A tryptophan on a β-strand marks one end of this site, which runs from a sheet edged with charged residues to a patch of helical leucines. The target is a Type I restriction enzyme R protein N-terminal domain-containing protein from Humitalea rosea, possibly just one domain of it.

Target sequence: MSRISTPPGAAGPGPLHAALRQVAASIARLRADGGQVLEEDTKRILITPTIEALGWDHIAEIRNQYRHNRRDNPVDYALFLNRSPVLYVEAKPLGGSLDDRKWIVQTLNYANAAGVDWCVLTNGAESRRRMQSTDDLFALGRLAAGTTLTIRGREDFAAWVLDGQTVEFKGERLSFNDWGQRVTGWTSIRIYTMACLPDGRTLDQFRDKAEAASTTP

The starting design, a two-helix minibinder of 70 residues: SELEDLKLYAEAVRELNEIMDRARRKEILEDHPDDDEKEKLLEEAKETAEAIEKAIAELAEEFEEEEEEE

Here is the predicted structure of the unmutated complex.
């Protein structure tokens, strides 16, 4: 279950506004103090209150220091809907750079293994999206209707894109994940690492084009 | 300046809101609800996204008023 604070239907300030105001004021105060801000303080003062203000339940939907596999380094925040992880958020200290290439590769690998569509890197005051869903790719014109996709290792089971959410496979309209599950027989699939474009790139490699083209820190 | 910090934070919250809205919509569609339930859930997601945008706008307006008084 995901919801924000229960504002009435009327226009006007409410708990959401108050929470965001407090975080914004904290950013200004921390920067005015001029000292180095630790990552843990950034999480406590800025990031966690923001995520909660945006309607994520701190018991059911937010998991801190989350590992999908025991061998993984923990992700600072994993956000859940219907018991499934849907978004990973990594923190840096306030003022820290959001262009760290090493973090991008590590977090993307963890997200792909867990079937998570989106990753965000934030220092509490800025956020950078590091992954785009197929719906994002389609809306941006990067993934077009009619594009043929295959599943890695099962290239005989091709589908083609109908829109940002669905493909056509053997005359049937399926979500990207449903198609992948149908082809593999798996109960879950890392569709972005398993689906390939005609040029051989996985959707994961394709959607990270801006990061792959930029080596700027 | 406090206004510059607010603008940066507003953009960060908008980025998170866009991602979260897309995640919620994808989950609704993948659960394959009936048409009435789907319409209700998508409208709730839209209302949530709009409420967040409104809160950001109101905060920026109030912050500018506070600076003007001081």
């Amino acid at each position: 279950m995901s919801r924000i604070s229960t504002p009435p239907g009327a226009a006007g300030p409410g708990p959401l506004h108050a929470a965001l105001r407090q975080v914004a004021a904290s950013i200004a105060r921390l920067r005015a103090d001029g000292g180095q801000v630790l990552e843990e303080d950034t999480k406590r003062i800025l990031i966690t209150p923001t995520i909660e203000a945006l309607g994520w339940d701190h018991i059911a939907e937010i998991r801190n220091q989350y590992r999908h596999n025991r061998r993984d380094n923990p992700v600072d925040y994993a956000l859940f809907l219907n018991r499934s992880p849907v978004l990973y958020v990594e923190a840096k200290p306030l003022g820290g750079s959001l262009d760290d290439r090493k973090w991008i590769v590590q977090t993307l690998n963890y997200a792909n293994a867990a079937g998570v569509d989106w990753c965000v890197l934030t220092n509490g005051a800025e956020s950078r999206r590091r992954m785009q869903s197929t719906d994002d790719l389609f809306a941006l014109g990067r993934l077009a209707a009619g594009t043929t996709l295959t599943i890695r290792g099962r290239e005989d089971f091709a589908a083609w894109v109908l829109d940002g959410q669905t493909v056509e496979f053997k005359g049937e309209r399926l979500s990207f994940n449903d198609w992948g599950q149908r082809v593999t027989g798996w109960t879950s699939i890392r569709i972005y690492t398993m689906a390939c474009l005609p040029d051989g790139r996985t959707l994961d490699q394709f959607r990270d084009k801006a990061e792959a083209a930029s080596t700027t820190p | 300046s406090e206004l510059e910090d607010l603008k940066l934070y507003a953009e960060a919250v908008r980025e998170l809101n866009e991602i979260m809205d897309r995640a919620r919509r994808k989950e609704i569609l993948e659960d394959h609800p009936d048409d009435d339930e789907k319409e209700k859930l998508l409208e709730e997601a839209k209302e949530t996204a709009e409420a967040i945008e409104k809160a950001i706008a109101e905060l920026a307006e109030e912050f500018e008023e506070e600076e003007e008084e001081e």

Every structure here, and every verdict on whether binding rises, falls or holds, is computed rather than measured. Each mutant edits the binder and is compared with the baseline, the best design so far.

## R24M and H32K

Do R24M and H32K strengthen predicted binding to the target? No, it stays about the same, and neither is kept.

On the binder's first helix, Arg24 hydrogen-bonds to the backbone of target Leu54 and rests against Trp56 and Leu81. Met24 trades these for target Arg3, while Lys32, in a loop, gives up only a glancing contact. New contacts elsewhere, with target Met1 and Glu126, may offset the losses.

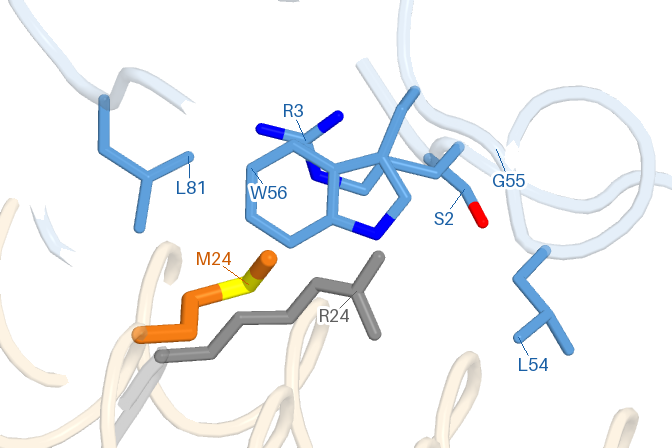
R24M, with the old side chain gray, the new one orange, and target residues including Arg3, Leu54, Trp56 and Leu81 blue. The close-ups each come from a single predicted structure, whose polar contacts are dashed; the text counts only contacts that most of the models share.

## M20H and E27N

Is the M20H, E27N mutant predicted to bind less or more avidly than the baseline? More avidly, and it becomes the new baseline.

Binder Met20 lies against target Leu54, Trp56 and Leu87. His20 stays beside Trp56 and hydrogen-bonds to the Leu54 backbone. Further along the first helix, Asn27 keeps the glutamate's contact with target Leu81 and adds hydrogen bonds to that residue's backbone and to Asn82. Both edits seem to supply partners for available polar groups, but their contributions cannot be separated.

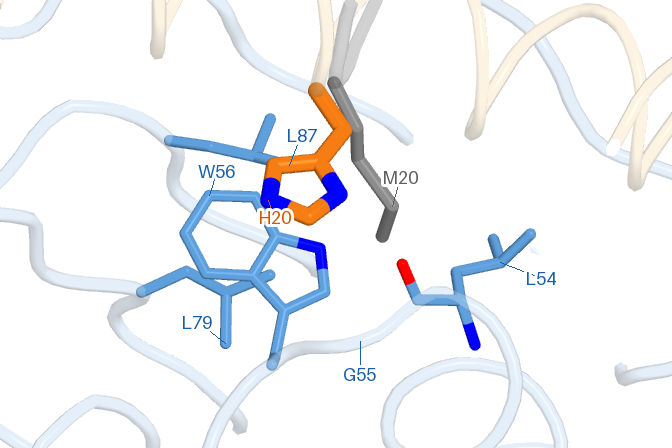
M20H beside target Leu54, Gly55, Trp56 and Leu87.

## L16F and E18D

Do L16F and E18D render the binder less effective? No, it is predicted to be about equally effective, so the baseline stands.

Binder Leu16 sits on target Leu54 and Val120, and phenylalanine also reaches Leu87 and Val89, suggesting that this hydrophobic patch has spare room. Binder Asp18 retains the salt bridge to target Arg129 but lies near the like-charged Asp136. A gain and a cost may cancel, or both edits may be neutral.

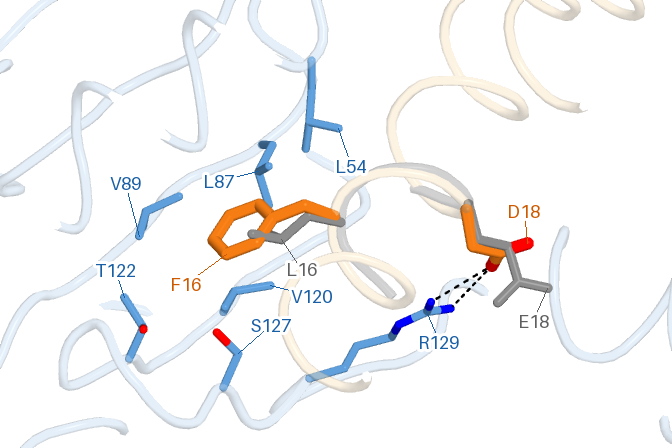
L16F and E18D with target Leu54, Leu87, Val89, Val120 and Arg129.

## E2D and E62D

Would you expect E2D and E62D to destabilise the complex? No, its computed stability stays much the same, and the edits are set aside.

At the binder's tip, Asp2 loses the glutamate's contact with target Ala28. On the second helix, Asp62 preserves both the hydrogen bond to target His17 and the salt bridge to Arg21, so a shorter acid appears sufficient there.

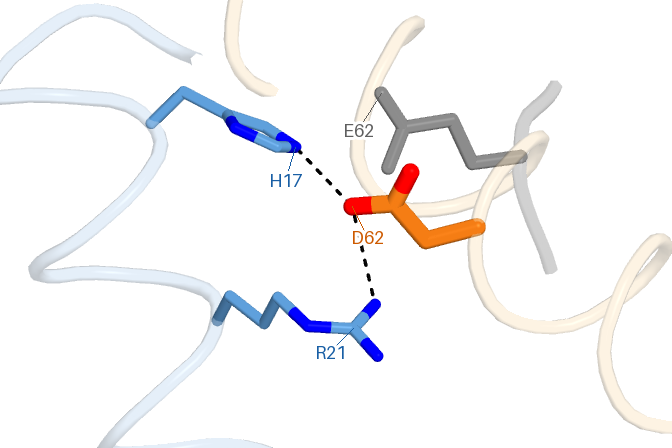
E62D facing target His17 and Arg21.

## I19V, I52V and E58L

Is the interaction likely to be reinforced by I19V, I52V and E58L? No, it is predicted to be undermined, and the baseline remains.

Each valine keeps the isoleucine's partners: target Leu87, Trp118 and Arg129 for position 19, and target Leu16 and Leu54 for position 52. Binder Leu58 settles against target His17, which the glutamate only grazes. These contacts do not explain the decline, though a smaller side chain may fill the same space less snugly.

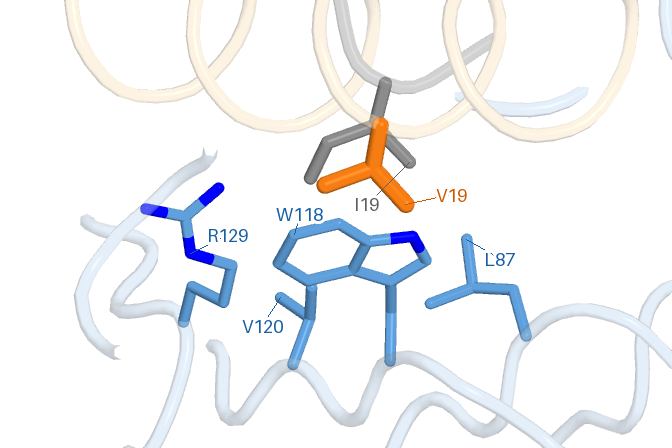
I19V among target Leu87, Trp118, Val120 and Arg129.

## D5E and L16I

Could D5E and L16I boost the binder's avidity? No, predicted binding falls sharply, and both are dropped.

Binder Glu5 maintains the aspartate's salt bridge to target Arg31. Ile16 still touches target Leu54 but loses Val120, and binder Glu18 loses its bridge to target Arg129. Isoleucine branches closer to the backbone than leucine, which may keep it from spanning the patch.

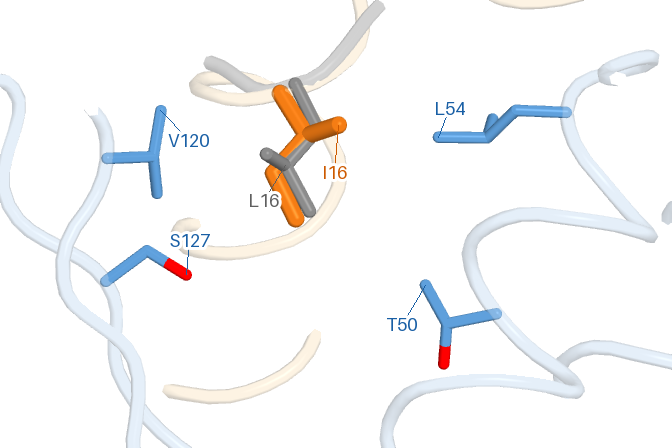
L16I with target Leu54 and Val120.

## A12V, A51W and A55F

Do A12V, A51W and A55F strengthen binding? No, modelled binding gets weaker, so the alanines stay.

Binder Val12 adds target Ala125 to its neighbours Glu126 and Ser127, and both new rings on the second helix reach target Pro13. Meanwhile, binder Tyr9 loses its backbone hydrogen bond to target Ala125. The added bulk may prevent the helices from seating closely.

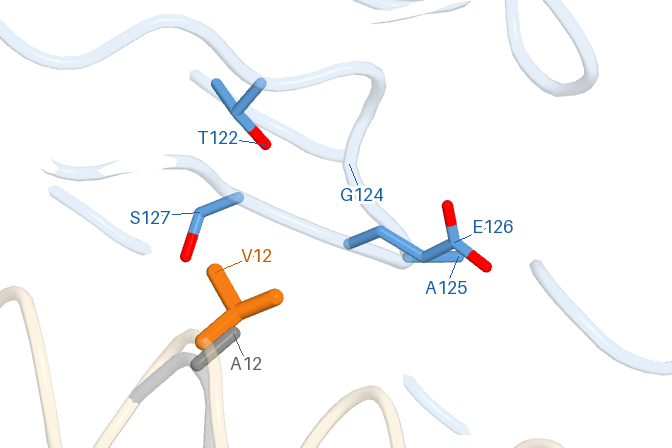
A12V beside target Ala125, Glu126 and Ser127.

## E15K and D31S

Is the E15K, D31S mutant expected to bind less or more avidly than the baseline? Less avidly, and it is discarded.

Binder Glu15 forms a salt bridge with target Arg129 and a hydrogen bond to its backbone. Lysine, sharing the arginine's charge, finds no lasting partner. Binder Ser31 also loses the aspartate's hydrogen bond to target Asn82, so either edit could account for the decline.

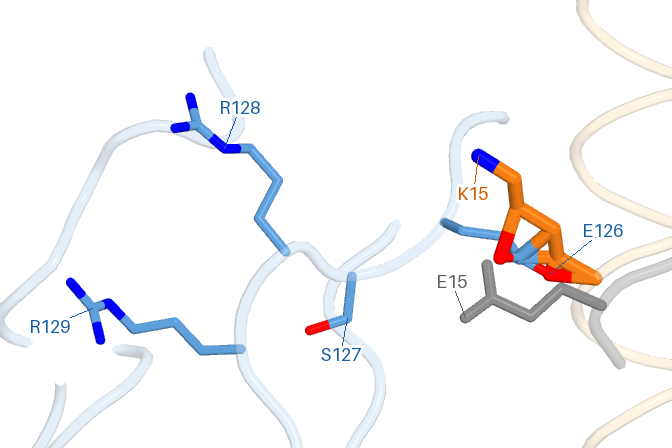
E15K near target Ser127, Arg128 and Arg129.

## I19V, R22H and I52V

Do I19V, R22H and I52V make the binder less effective? Yes, it is predicted to bind less well, and the baseline holds.

The valines again keep their partners. Binder Arg22 lies against target Trp118 and forms salt bridges with Asp135 and Asp136, whereas the shorter, mostly uncharged histidine offers only a hydrogen bond to Trp118. Lost charge pairing is a plausible cost, but the same valines also appear in a weaker mutant that retains Arg22.

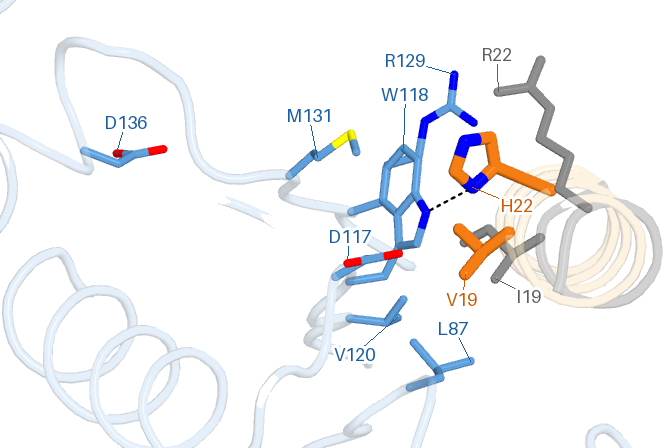
R22H and I19V around target Leu87, Trp118, Arg129 and Asp136.

## L8D and L16I

Would you expect L8D and L16I to destabilise the complex? Yes, it is predicted to be much less stable, and neither is adopted.

Binder Leu8 leans on target Glu126, so aspartate replaces a packing contact with two neighbouring negative charges. Ile16 again loses target Val120. This second large drop with L16I strengthens the suspicion that side-chain shape matters there.

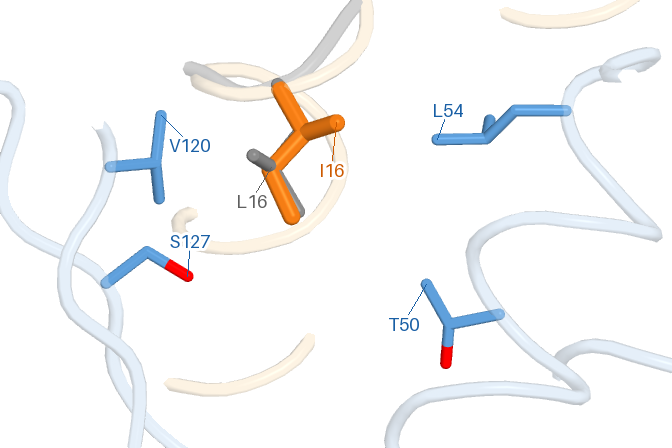
L16I among target Thr50, Leu54, Val120 and Ser127.

## A12Q, H20A and A55W

Are A12Q, H20A and A55W likely to reinforce the interaction? No, the modelled interaction weakens, and the baseline is unchanged.

Binder Gln12 gains hydrogen bonds to target Thr122 and the Gly124 backbone. However, Ala20 cannot make the histidine's bond to the backbone of target Leu54, and Trp55 touches target Leu16 but loses His17. The result fits a useful role for His20, a preference for small residues at 12 and 55, or both.

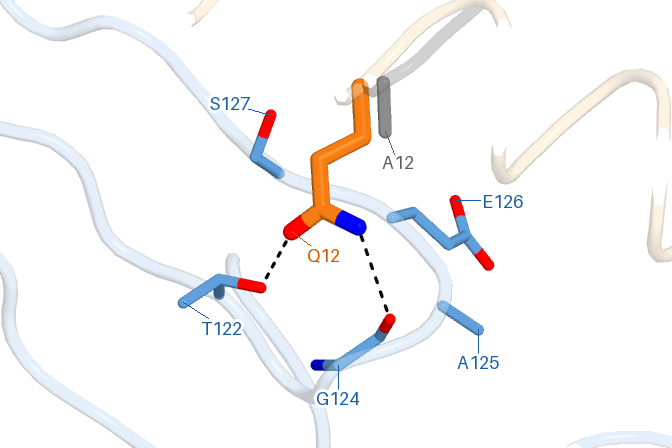
A12Q with target Thr122, Gly124, Glu126 and Ser127.

## V13M and L16I

Could V13M and L16I raise avidity for the target? No, computed binding is greatly reduced, and both are rejected.

Binder Val13 spans target Leu20 and Leu54, while methionine holds only Leu20, which binder Tyr9 now stops touching. Ile16 once more misses target Val120. L16I is never tested alone, but steep declines with three different companions make it the likely common cause.

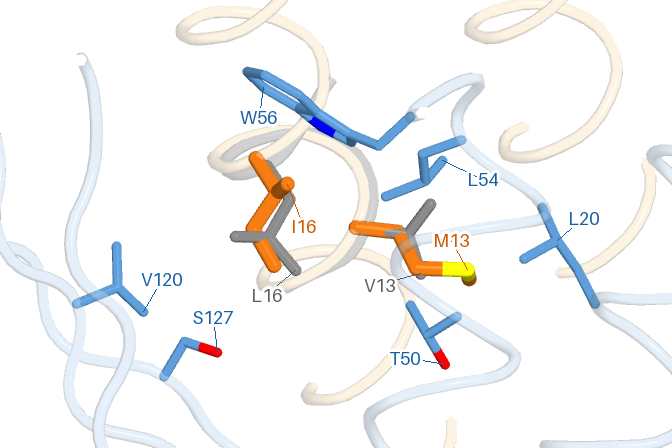
L16I and V13M near target Leu20, Leu54 and Val120.

## R24Q, K26G and I56S

Do R24Q, K26G and I56S tighten binding? No, it is predicted to be far weaker, so none is carried forward.

In the baseline, binder Arg24 touches target Leu81, Lys26 pairs with target Asp117, and Ile56 only brushes target Leu20. The mutant cannot be placed reliably, so its contacts are unknown. Glycine in one helix and the loss of a hydrophobic side chain from the other may unsettle the binder's own fold.

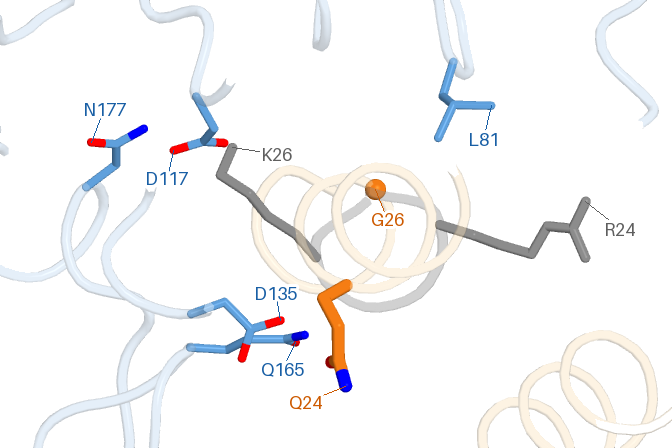
K26G and R24Q laid onto the baseline's pose, near target Leu81 and Asp117.

## A23L, T48F and I52V

Does the A23L, T48F, I52V mutant bind less or more avidly than the baseline? More avidly, by prediction, and all three edits enter the baseline.

Binder Ala23 touches target Val86 and Trp118, while leucine keeps Val86 and reaches Trp56 instead. Binder Thr48 has no consistent partner, but phenylalanine covers target Leu54 and Gly55. Val52 keeps the isoleucine's contacts, and binder Arg22 swaps a salt bridge with target Asp136 for one with Asp208. Added hydrophobic coverage plausibly explains the gain, although no edit is isolated.

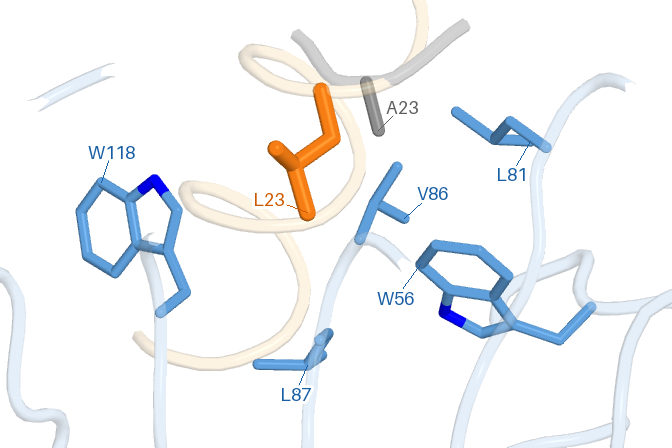
A23L among target Trp56, Val86 and Trp118.

## Y9S, R24K and E62N

Do Y9S, R24K and E62N leave the binder less effective? Yes, predicted binding is far poorer, and the baseline stays.

Binder Tyr9 nestles among target Leu20, Val23, Ala24 and Ile27 and hydrogen-bonds to Thr50. Binder Arg24 and Glu62 form salt bridges with target Glu61 and Arg21, respectively. No trustworthy arrangement emerges for the mutant. Losing the tyrosine ring is a reasonable suspect, though the other edits may contribute.

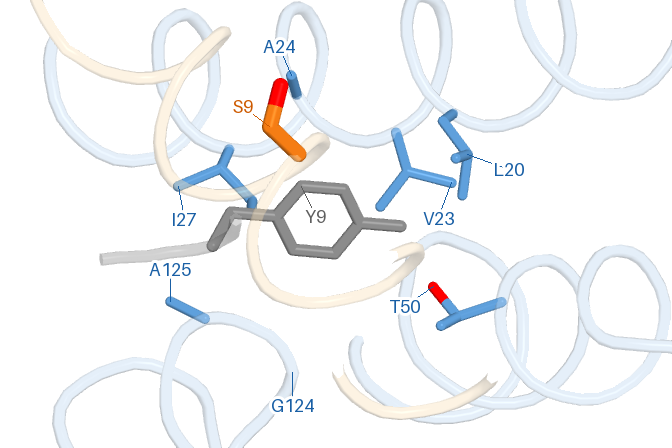
Y9S laid onto the baseline's pose, with target Leu20, Val23, Ile27 and Thr50.

## Y9D, R22I and A51E

Would you expect Y9D, R22I and A51E to make the complex less stable? Yes, computed stability drops steeply, and the edits are abandoned.

Of the tyrosine's partners, Asp9 retains only target Ile27, and it brings a charge to a largely nonpolar pocket. Binder Ile22 keeps target Trp118 but cannot pair with Asp208, while Glu51 presses on the hydrophobic target Leu16. Both mutants lacking Tyr9 fare very badly, suggesting that it acts as an anchor.

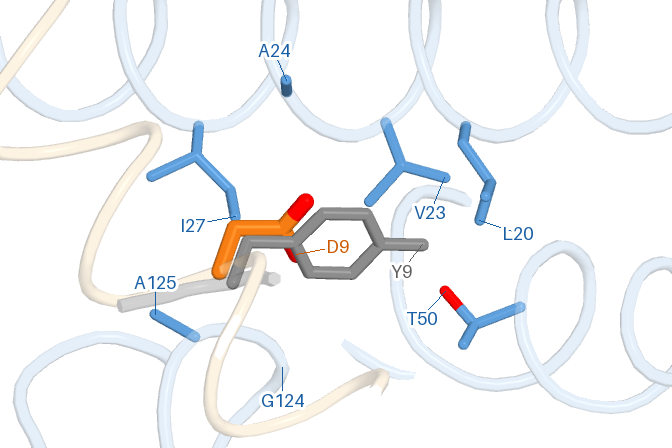
Y9D with target Leu20, Val23, Ile27 and Thr50.

## L8Q, A12S and E58L

Is the interaction likely to be reinforced by L8Q, A12S and E58L? No, the prediction leaves it about as it is, and the baseline is retained.

Binder Leu8 and Ala12 simply rest on target Glu126. Gln8 adds hydrogen bonds to target Arg31 and Glu126, Ser12 bonds to target Ser127, and Leu58 makes fuller contact with target His17. The new hydrogen bonds may merely replace ones made with water.

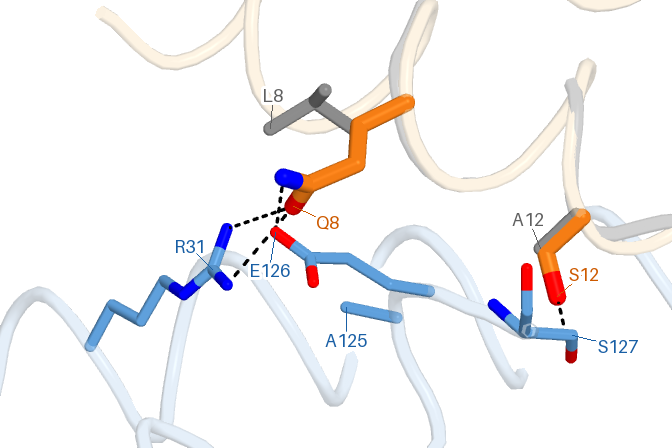
A12S and L8Q beside target Arg31, Glu126 and Ser127.

## What this target wants

The best design is the A23L, T48F, I52V mutant, which also inherits M20H and E27N. It is predicted to bind far better than the starting design, with a confidently modelled interface.

Its sequence: SELEDLKLYAEAVRELNEIHDRLRRKNILEDHPDDDEKEKLLEEAKEFAEAVEKAIAELAEEFEEEEEEE

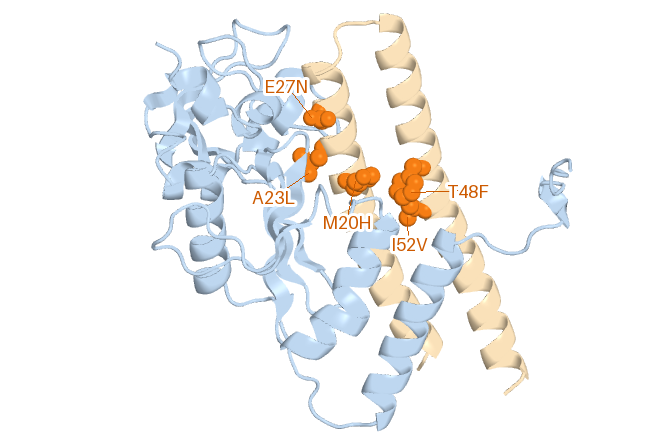
The whole final complex, with the target pale blue, the binder pale orange and the side chains that differ from the start as orange spheres.

The predictions favor a hydrophobic stripe along the binder's first helix: Tyr9 in the pocket by target Thr50, Val13 and Leu16 around target Leu54, and Ile19 against target Leu87 and Trp118. Phenylalanine appears tolerated at 16. Binder Leu23 and Phe48, introduced together, extend the coverage across target Leu54, Gly55 and Trp56.

Around that stripe, they favor matched polar partners: binder His20 for the backbone of target Leu54, and Asn27 and Asp31 for target Asn82. Acids suit positions 15 and 18 near target Arg129, 5 near target Arg31 and 62 near target Arg21, while arginine at 22 can reach the target's acids.

They disfavor mutants with isoleucine at 16, a small polar residue at 9, valine at 19, lysine at 15, added bulk at 12 and 55, or edits likely to loosen the helices. Since edits always come in groups, each preference is an inference, and extra contacts alone do not ensure better predicted binding.